# Shaping a nanobody against TsaE

The target is TsaE from Campylobacterales, a protein that helps make the tRNA modification threonylcarbamoyladenosine. The site combines aromatic side chains from helix and strand with small, mostly polar residues in neighbouring loops.

Target sequence: MVKKFKVTKQVIPKAISEILAIINSSNGIILLEGDLASGKTTFVKEFVKYFGVEDDVTSPTFSIQHIYGTFIYHYDIYQKSVDEFIHLGLFDMLSEPGYHLIEWANQELAKLLKLYGFKFYHLKITAPEDSYRIYQVSDEWQH

Starting nanobody: DVQLVESGGGLVQPGGSLRLSCAASESIFNSTALAWYRQGPGEQRELVAVILFGDVKFYADSVKGRFTISRDNAKNMVYLLMSNLRPEDTAVYYCNRPGEDPWGQGTQVTVSS

Computed backbone of the complex, before any changes:
């Protein structure tokens, strides 16, 4: 399935509520795709805020993982290859219950997750204009 | 537009137990999450426990192993069983759905010898 949301910052919480309903599970892997400054980290910030977690969100570009509220896991694979993340224990990390938000995800990661039996969702964020974003959510990696 | 009403707070000694209840005004719309929050004196409101789809539960580190969240969808109830209570657990406790307004009045829990 594929579902699109036109979002401004004010309506991101409603989009998060809809995405959580689509996941319909206590365990969800969300692969975030988008160009630089598209709003990937903003999505993570709003996701954490949605649950009332007060932790400061920063991209884990130079670390493996940031954890918020004990159940929200945040990753950034921009600086490392997928293979490097696997060697650092990515699959063990993704096995923890909760929501796993992976910035700079790509089709290579999606294929490996499917091969190893991990269910994931692809969130593609595009910015047709500065005033809004399009969130496209699917249960497969969309080309 | 579910309204949630907290109850069951009180004064307890350290090491004691309490069970908080949260009554929902409508049938359960819970497809994602229900949560307990608390706000201590001079502090910001913080997430204490969340119960997700399939009754999977997560807790703040400060209460893990001592508190248990549960729900009864047939009765539109959410519970927080608190054991081995400590003075730092003193707070007004609130029940809500993540991302939702408004907040209820809360129920006061005071842990003092």
């Amino acid at each position: 399935m594929v579902k699109k949301f036109k979002v401004t910052k004010q309506v991101i919480p409603k989009a998060i509520s809809e995405i959580l309903a689509i996941i319909n599970s206590s365990n969800g892997i969300i692969l975030l795709e988008g160009d630089l400054a598209s709003g990937k980290t903003t999505f993570v910030k709003e996701f954490v805020k949605y649950f009332g977690v007060e932790d400061d969100v920063t991209s884990p570009t130079f670390s493996i993982q940031h954890i918020y509220g004990t159940f929200i896991y945040h990753y950034d694979i921009y600086q490392k290859s997928v293979d490097e993340f696997i060697h650092l224990g990515l699959f063990d990390m993704l096995s923890e219950p909760g929501y796993h938000l992976i910035e700079w995800a790509n089709q290579e990661l999606a294929k490996l997750l499917k091969l190893y039996g991990f269910k994931f969702y692809h969130l593609k964020i595009t910015a047709p204009e500065d005033s809004y974003r399009i969130y496209q959510v699917s249960d497969e990696w969309q080309h | 537009d579910v309204q949630l009403v907290e109850s069951g707070g009180g004064l307890v000694q350290p090491g004691g137990s309490l069970r908080l209840s949260c009554a929902a005004s409508e049938s359960i719309f819970n497809s994602t999450a229900l949560a307990w929050y608390r706000q201590g004196p001079g502090e910001q409101r913080e997430l204490v426990a969340v119960i997700l789809f399939g009754d999977v539960k997560f807790y703040a580190d400060s209460v893990k192993g001592r508190f248990t969240i549960s729900r009864d969808n047939a009765k539109n109830m959410v519970y927080l069983l608190m054991s081995n209570l400590r003075p730092e657990d003193t707070a007004v406790y609130y029940c809500n759905r993540p991302g939702e307004d408004p907040w209820g009045q809360g129920t006061q829990v005071t842990v003092s010898s």

Numbering runs sequentially along each chain, without an antibody scheme. All structures and binding changes here come from computer prediction, and none is measured in the lab.

At the start, the binder's L47, V50 and F58 rest against target F71, while its L52 and P98 meet target F51. Binder Y37 hydrogen-bonds to the backbone of target F51, and the backbone of binder Y59 bonds to target T70. This nanobody is the first running best.

## V56->G

Q: What happens when this CDR2 valine loses its side chain?

A: The modelled interaction gets much weaker. V56 rests against target S26, and with glycine the binder has no reliable placement. The valine may help seat the loop in this version of the nanobody, and it stays.

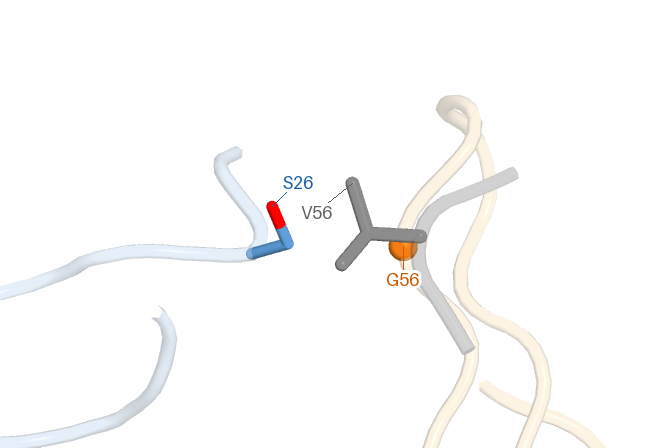
V56->G laid onto the earlier pose, with the old side chain gray, the new residue orange and target S26 blue. Only one of the repeated predictions is pictured each time, with dashes for its possible hydrogen bonds; the discussion ignores those that don't recur across predictions.

## F58->Y

Q: How does adding a hydroxyl to this CDR2 ring affect binding?

A: It is predicted to diminish binding. F58 lies against target F71 and G98, while the tyrosine design cannot be positioned with confidence. Burying a polar group there may be costly, and F58 is retained.

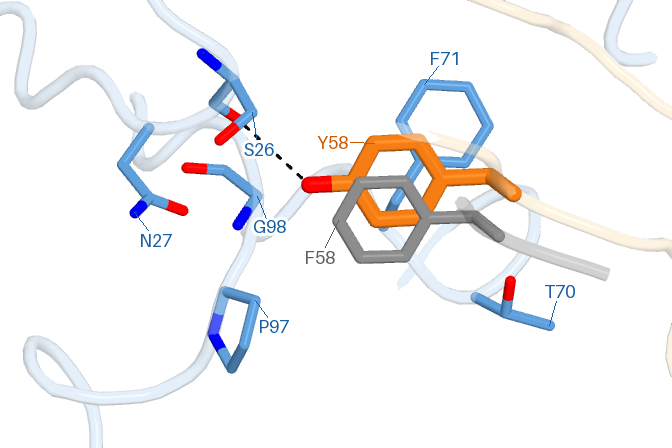
F58->Y with target S26, T70, F71, P97 and G98.

## G99->M

Q: What does a long, flexible methionine do in place of this CDR3 glycine?

A: The modelled interaction gets weaker. G99 only grazes target Y50, and methionine leaves the binding geometry uncertain, perhaps because space is limited. The running best is unchanged.

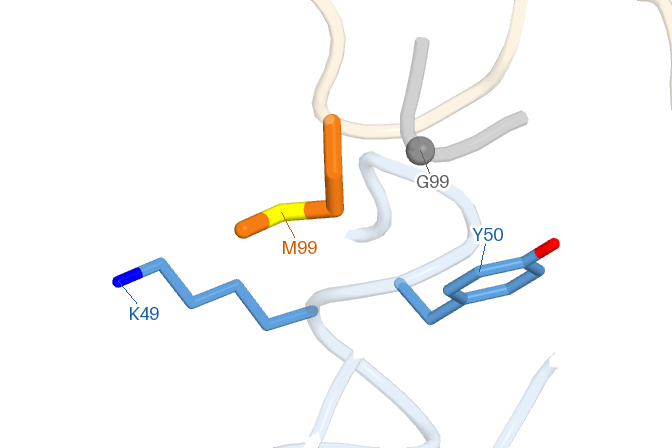
G99->M beside target K49 and Y50.

## G99->S

Q: And serine at the same position?

A: Predicted binding stays about the same. Serine turns glycine's faint touch on target Y50 into packing against both P13 and Y50, and binder T32 gains a hydrogen bond to the backbone of target S17. Extra contacts need not bring a net benefit, and the substitution is not carried forward.

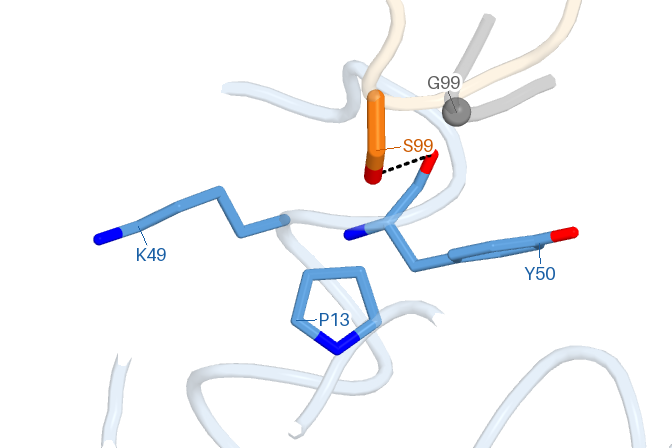
G99->S with target P13, K49 and Y50.

## F58->D

Q: What follows from exchanging the CDR2 phenylalanine for aspartate?

A: This is predicted to diminish binding sharply, and no dependable pose emerges. A short, charged side chain is probably a poor replacement for a ring that covers target F71 and G98. Together with the tyrosine result, this suggests a preference for a nonpolar surface, so F58 stays.

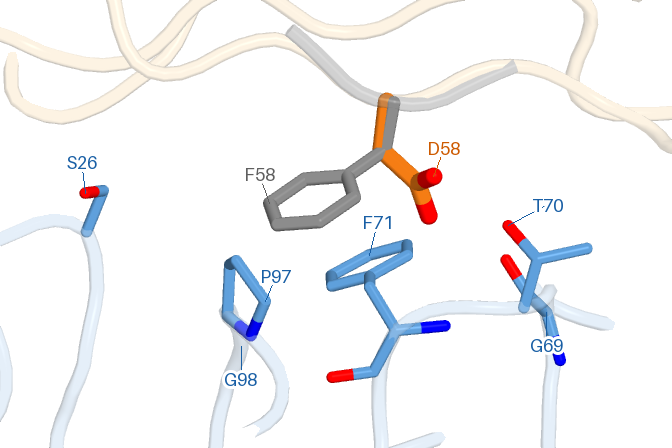
F58->D laid onto the earlier pose, near target T70, F71, P97 and G98.

## L52->T

Q: How does threonine compare with leucine at this CDR2 position?

A: The modelled interaction becomes far weaker. L52 nestles against target F51 and Y99, whereas the threonine design has no clear docking arrangement. Shorter and more polar, threonine probably covers those rings poorly. Leucine remains.

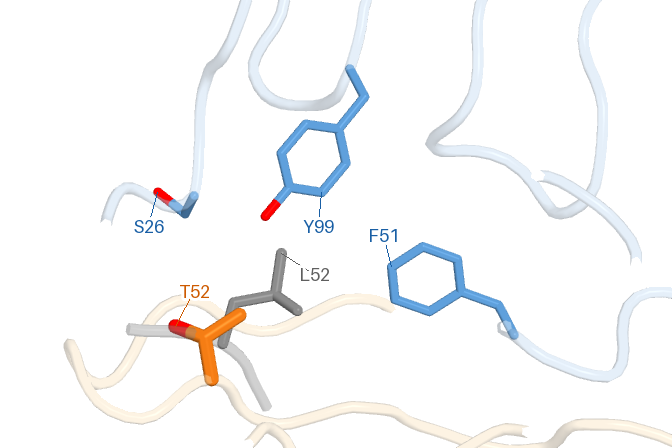
L52->T laid onto the earlier pose, with target S26, F51 and Y99.

## G99->I

Q: What if the CDR3 glycine becomes a branched isoleucine?

A: Isoleucine is predicted to diminish binding and is set aside. The light contact with target Y50 gives way to an uncertain pose. As with methionine, bulk is a plausible cause, and branching may also restrict the backbone.

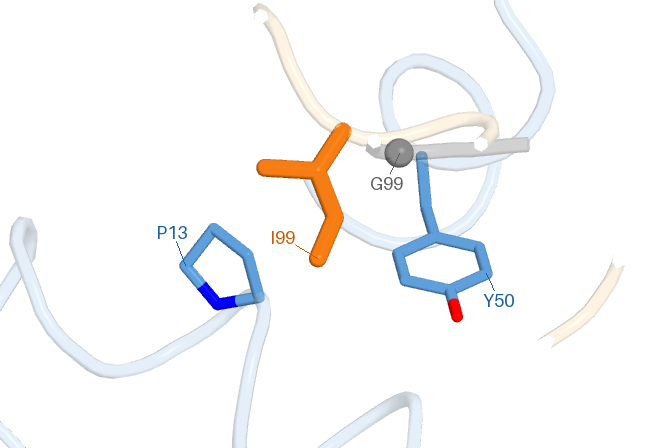
G99->I beside target P13 and Y50.

## L52->E

Q: What does glutamate do in place of the CDR2 leucine?

A: It makes the modelled interaction much weaker, with no trustworthy placement. Taking leucine's spot against target F51 and Y99 would probably strip water from a charged group. Both this and the threonine result point to a need for hydrophobic packing, and L52 is kept.

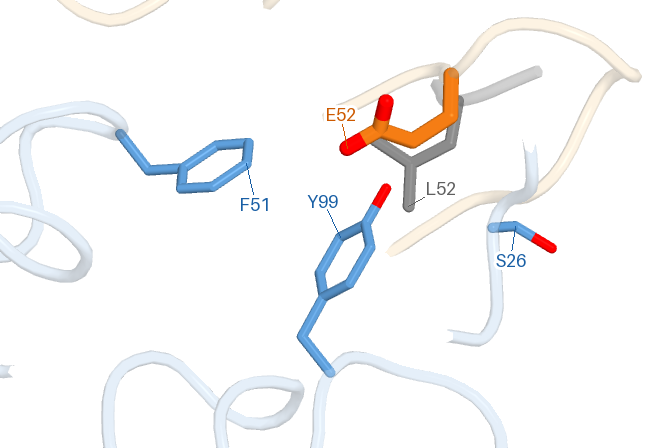
L52->E laid onto the earlier pose, with target S26, F51 and Y99.

## T32->N

Q: In CDR1, what comes of trading threonine for asparagine?

A: The modelled interaction is essentially unchanged. T32 merely brushes target L20, and asparagine makes no lasting contact, so little seems to depend on that touch. The running best keeps threonine.

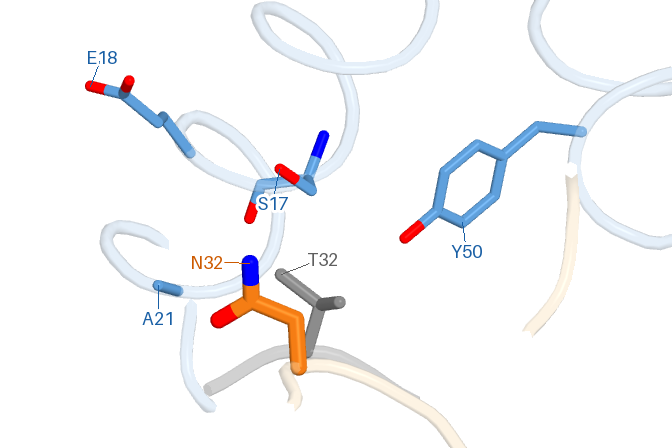
T32->N with the old binder laid onto the new pose, near target S17, E18, A21 and Y50.

## F29->A

Q: What happens when this CDR1 phenylalanine is trimmed to alanine?

A: The substitution is predicted to boost binding, and this design becomes the running best. Neither residue makes steady contact with the target. Elsewhere, the backbone of binder P98 gains a hydrogen bond to target Y50, while binder F58 loses its packing against target G98. The loops may settle differently, but the contacts do not establish a cause.

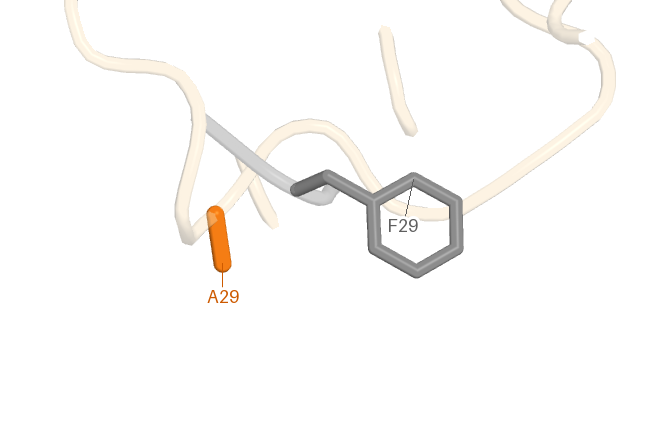
F29->A with the old binder laid onto the new pose and no target residue close enough to draw.

## G99->D

Q: With A29 in place, how does aspartate fare at this CDR3 position?

A: The modelled interaction gets far weaker. In the running best, G99 now shares a backbone-to-backbone hydrogen bond with target Y50, while the aspartate design has no reliable pose. So close an approach may leave little room for a carboxylate. Glycine stays.

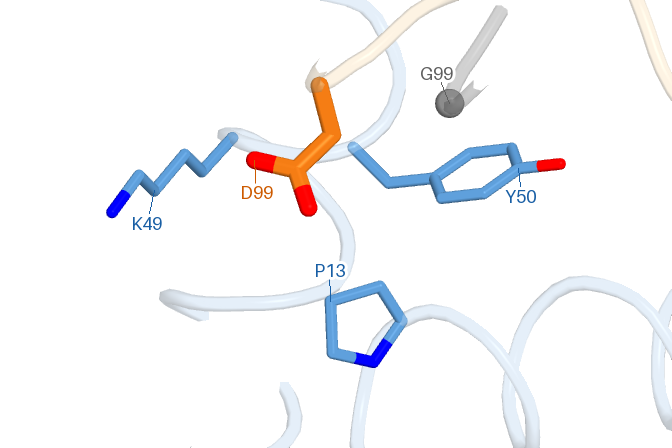
G99->D with target P13, K49 and Y50.

## G99->Y

Q: What about an aromatic tyrosine there?

A: Tyrosine is predicted to diminish binding greatly and is not adopted. The complex can no longer be placed confidently. Although aromatic rings can stack, this one more likely crowds the spot where glycine's backbone bonds to target Y50.

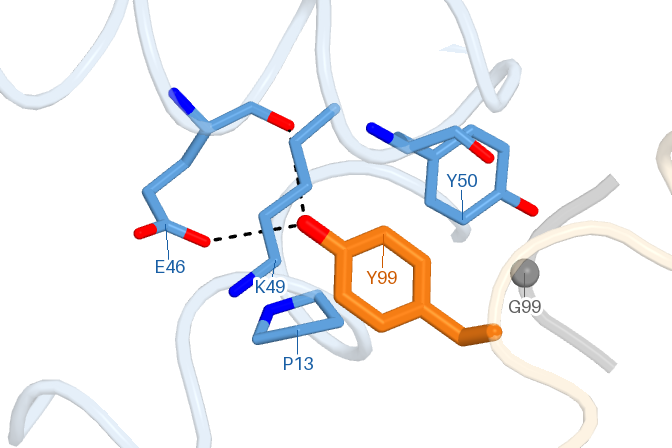
G99->Y with target P13, E46, K49 and Y50.

## V50->I

Q: What does one more carbon do on this CDR2 side chain?

A: The modelled interaction gets stronger. Valine touches target F71, and isoleucine keeps that contact while also reaching F51, plausibly filling space between the rings. Binder Y37 gains packing against target G52, though binder T32 loses its contact with target L20. I50 joins A29 in the running best.

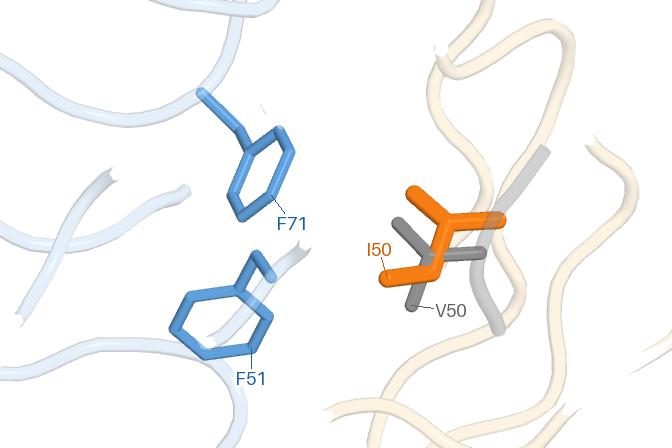
V50->I with target F51 and F71.

## V56->G

Q: What does glycine do at this CDR2 position in a binder carrying A29 and I50?

A: Here it is predicted to boost binding, and it is carried forward. Valine's packing against target S26 dwindles to a faint touch, but neighbours pick up contacts: binder L52 with target F51, binder F53 with target L20, and binder F58 with target G98 once more.

The same substitution makes the modelled interaction far weaker in the starting nanobody. Perhaps a better anchored CDR2 can use glycine's freedom to settle closer. No design separates the roles of A29 and I50 in this reversal.

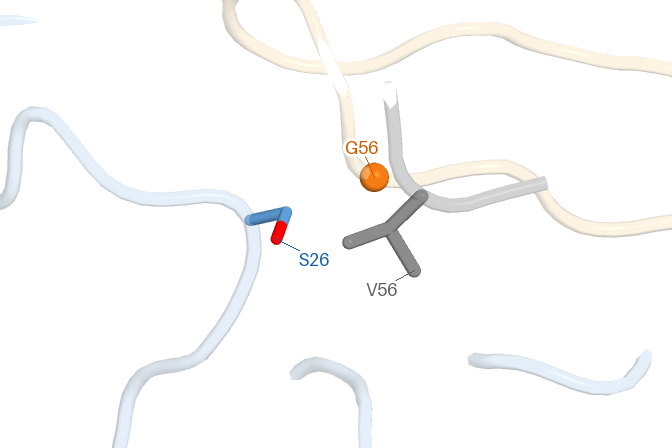
V56->G beside target S26.

## G99->E

Q: How does the running best respond to glutamate in place of the CDR3 glycine?

A: Its modelled interaction gets much weaker, so glycine is retained. Glutamate lies against target Y50 but lacks glycine's backbone hydrogen bond to it. Binder A33 gains contact with target F51, while binder F53 loses contact with target S25. The missing bond and the cost of accommodating a larger, charged group probably outweigh the new packing.

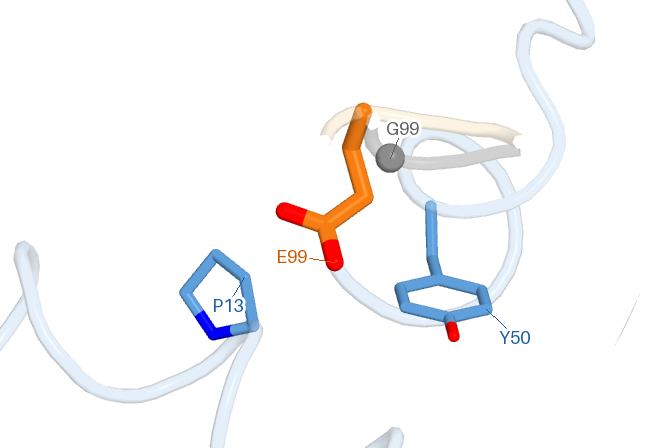
G99->E beside target P13 and Y50.

## P98->N

Q: What happens when asparagine replaces this CDR3 proline?

A: The substitution is predicted to diminish binding severely, and proline stays. P98 sits against target Y50 and F51, whereas the asparagine design finds no convincing pose. Proline offers both a nonpolar ring and a constrained backbone, and losing either could explain the result.

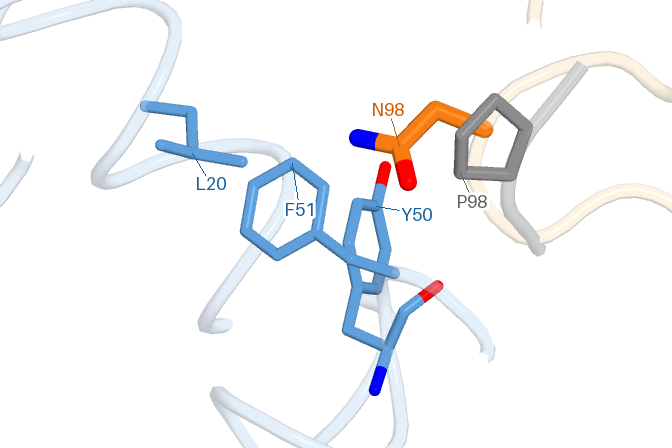
P98->N laid onto the earlier pose, with target L20, Y50 and F51.

## F29->A + V50->I + V56->G

The best design overall carries these three substitutions. Its modelled interaction is far stronger than that of the starting nanobody, although the predicted interface is only moderately certain.

Final nanobody: DVQLVESGGGLVQPGGSLRLSCAASESIANSTALAWYRQGPGEQRELVAIILFGDGKFYADSVKGRFTISRDNAKNMVYLLMSNLRPEDTAVYYCNRPGEDPWGQGTQVTVSS

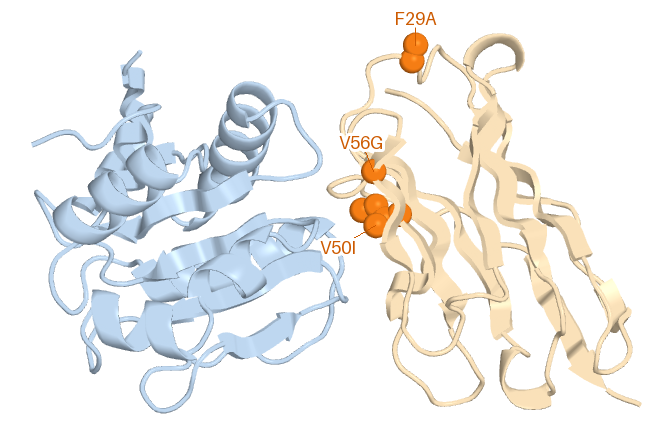
The whole final complex, with the target pale blue, the binder pale orange and the substitutions F29->A + V50->I + V56->G as orange spheres.

The predictions favor a binder that covers the target's aromatic patch with closely fitting nonpolar side chains. Binder I50 spans target F51 and F71, and binder L52 meets those rings along with target Y99 and S26. Binder L47 and F58 also lie against target F71, with F58 extending to target P97 and G98, while binder P98 covers target Y50 and F51. Nearby, binder F53 rests on target L20, N24 and S25, and binder T32 again touches L20.

Hydrogen bonds involving backbone atoms complete the interface, joining binder Y37, Y59 and G99 to target F51, T70 and Y50 respectively. Binder position 99 is best kept tiny: glycine suits it, serine is tolerated in the starting nanobody, and every larger residue tried is predicted to diminish binding.

The predictions disfavor the polar or charged replacements tried at binder positions 52, 58 and 98. They favor alanine at 29, outside the contact surface, and they favor glycine at 56 in the binder that already carries A29 and I50, so each substitution needs to be judged in the sequence that will carry it.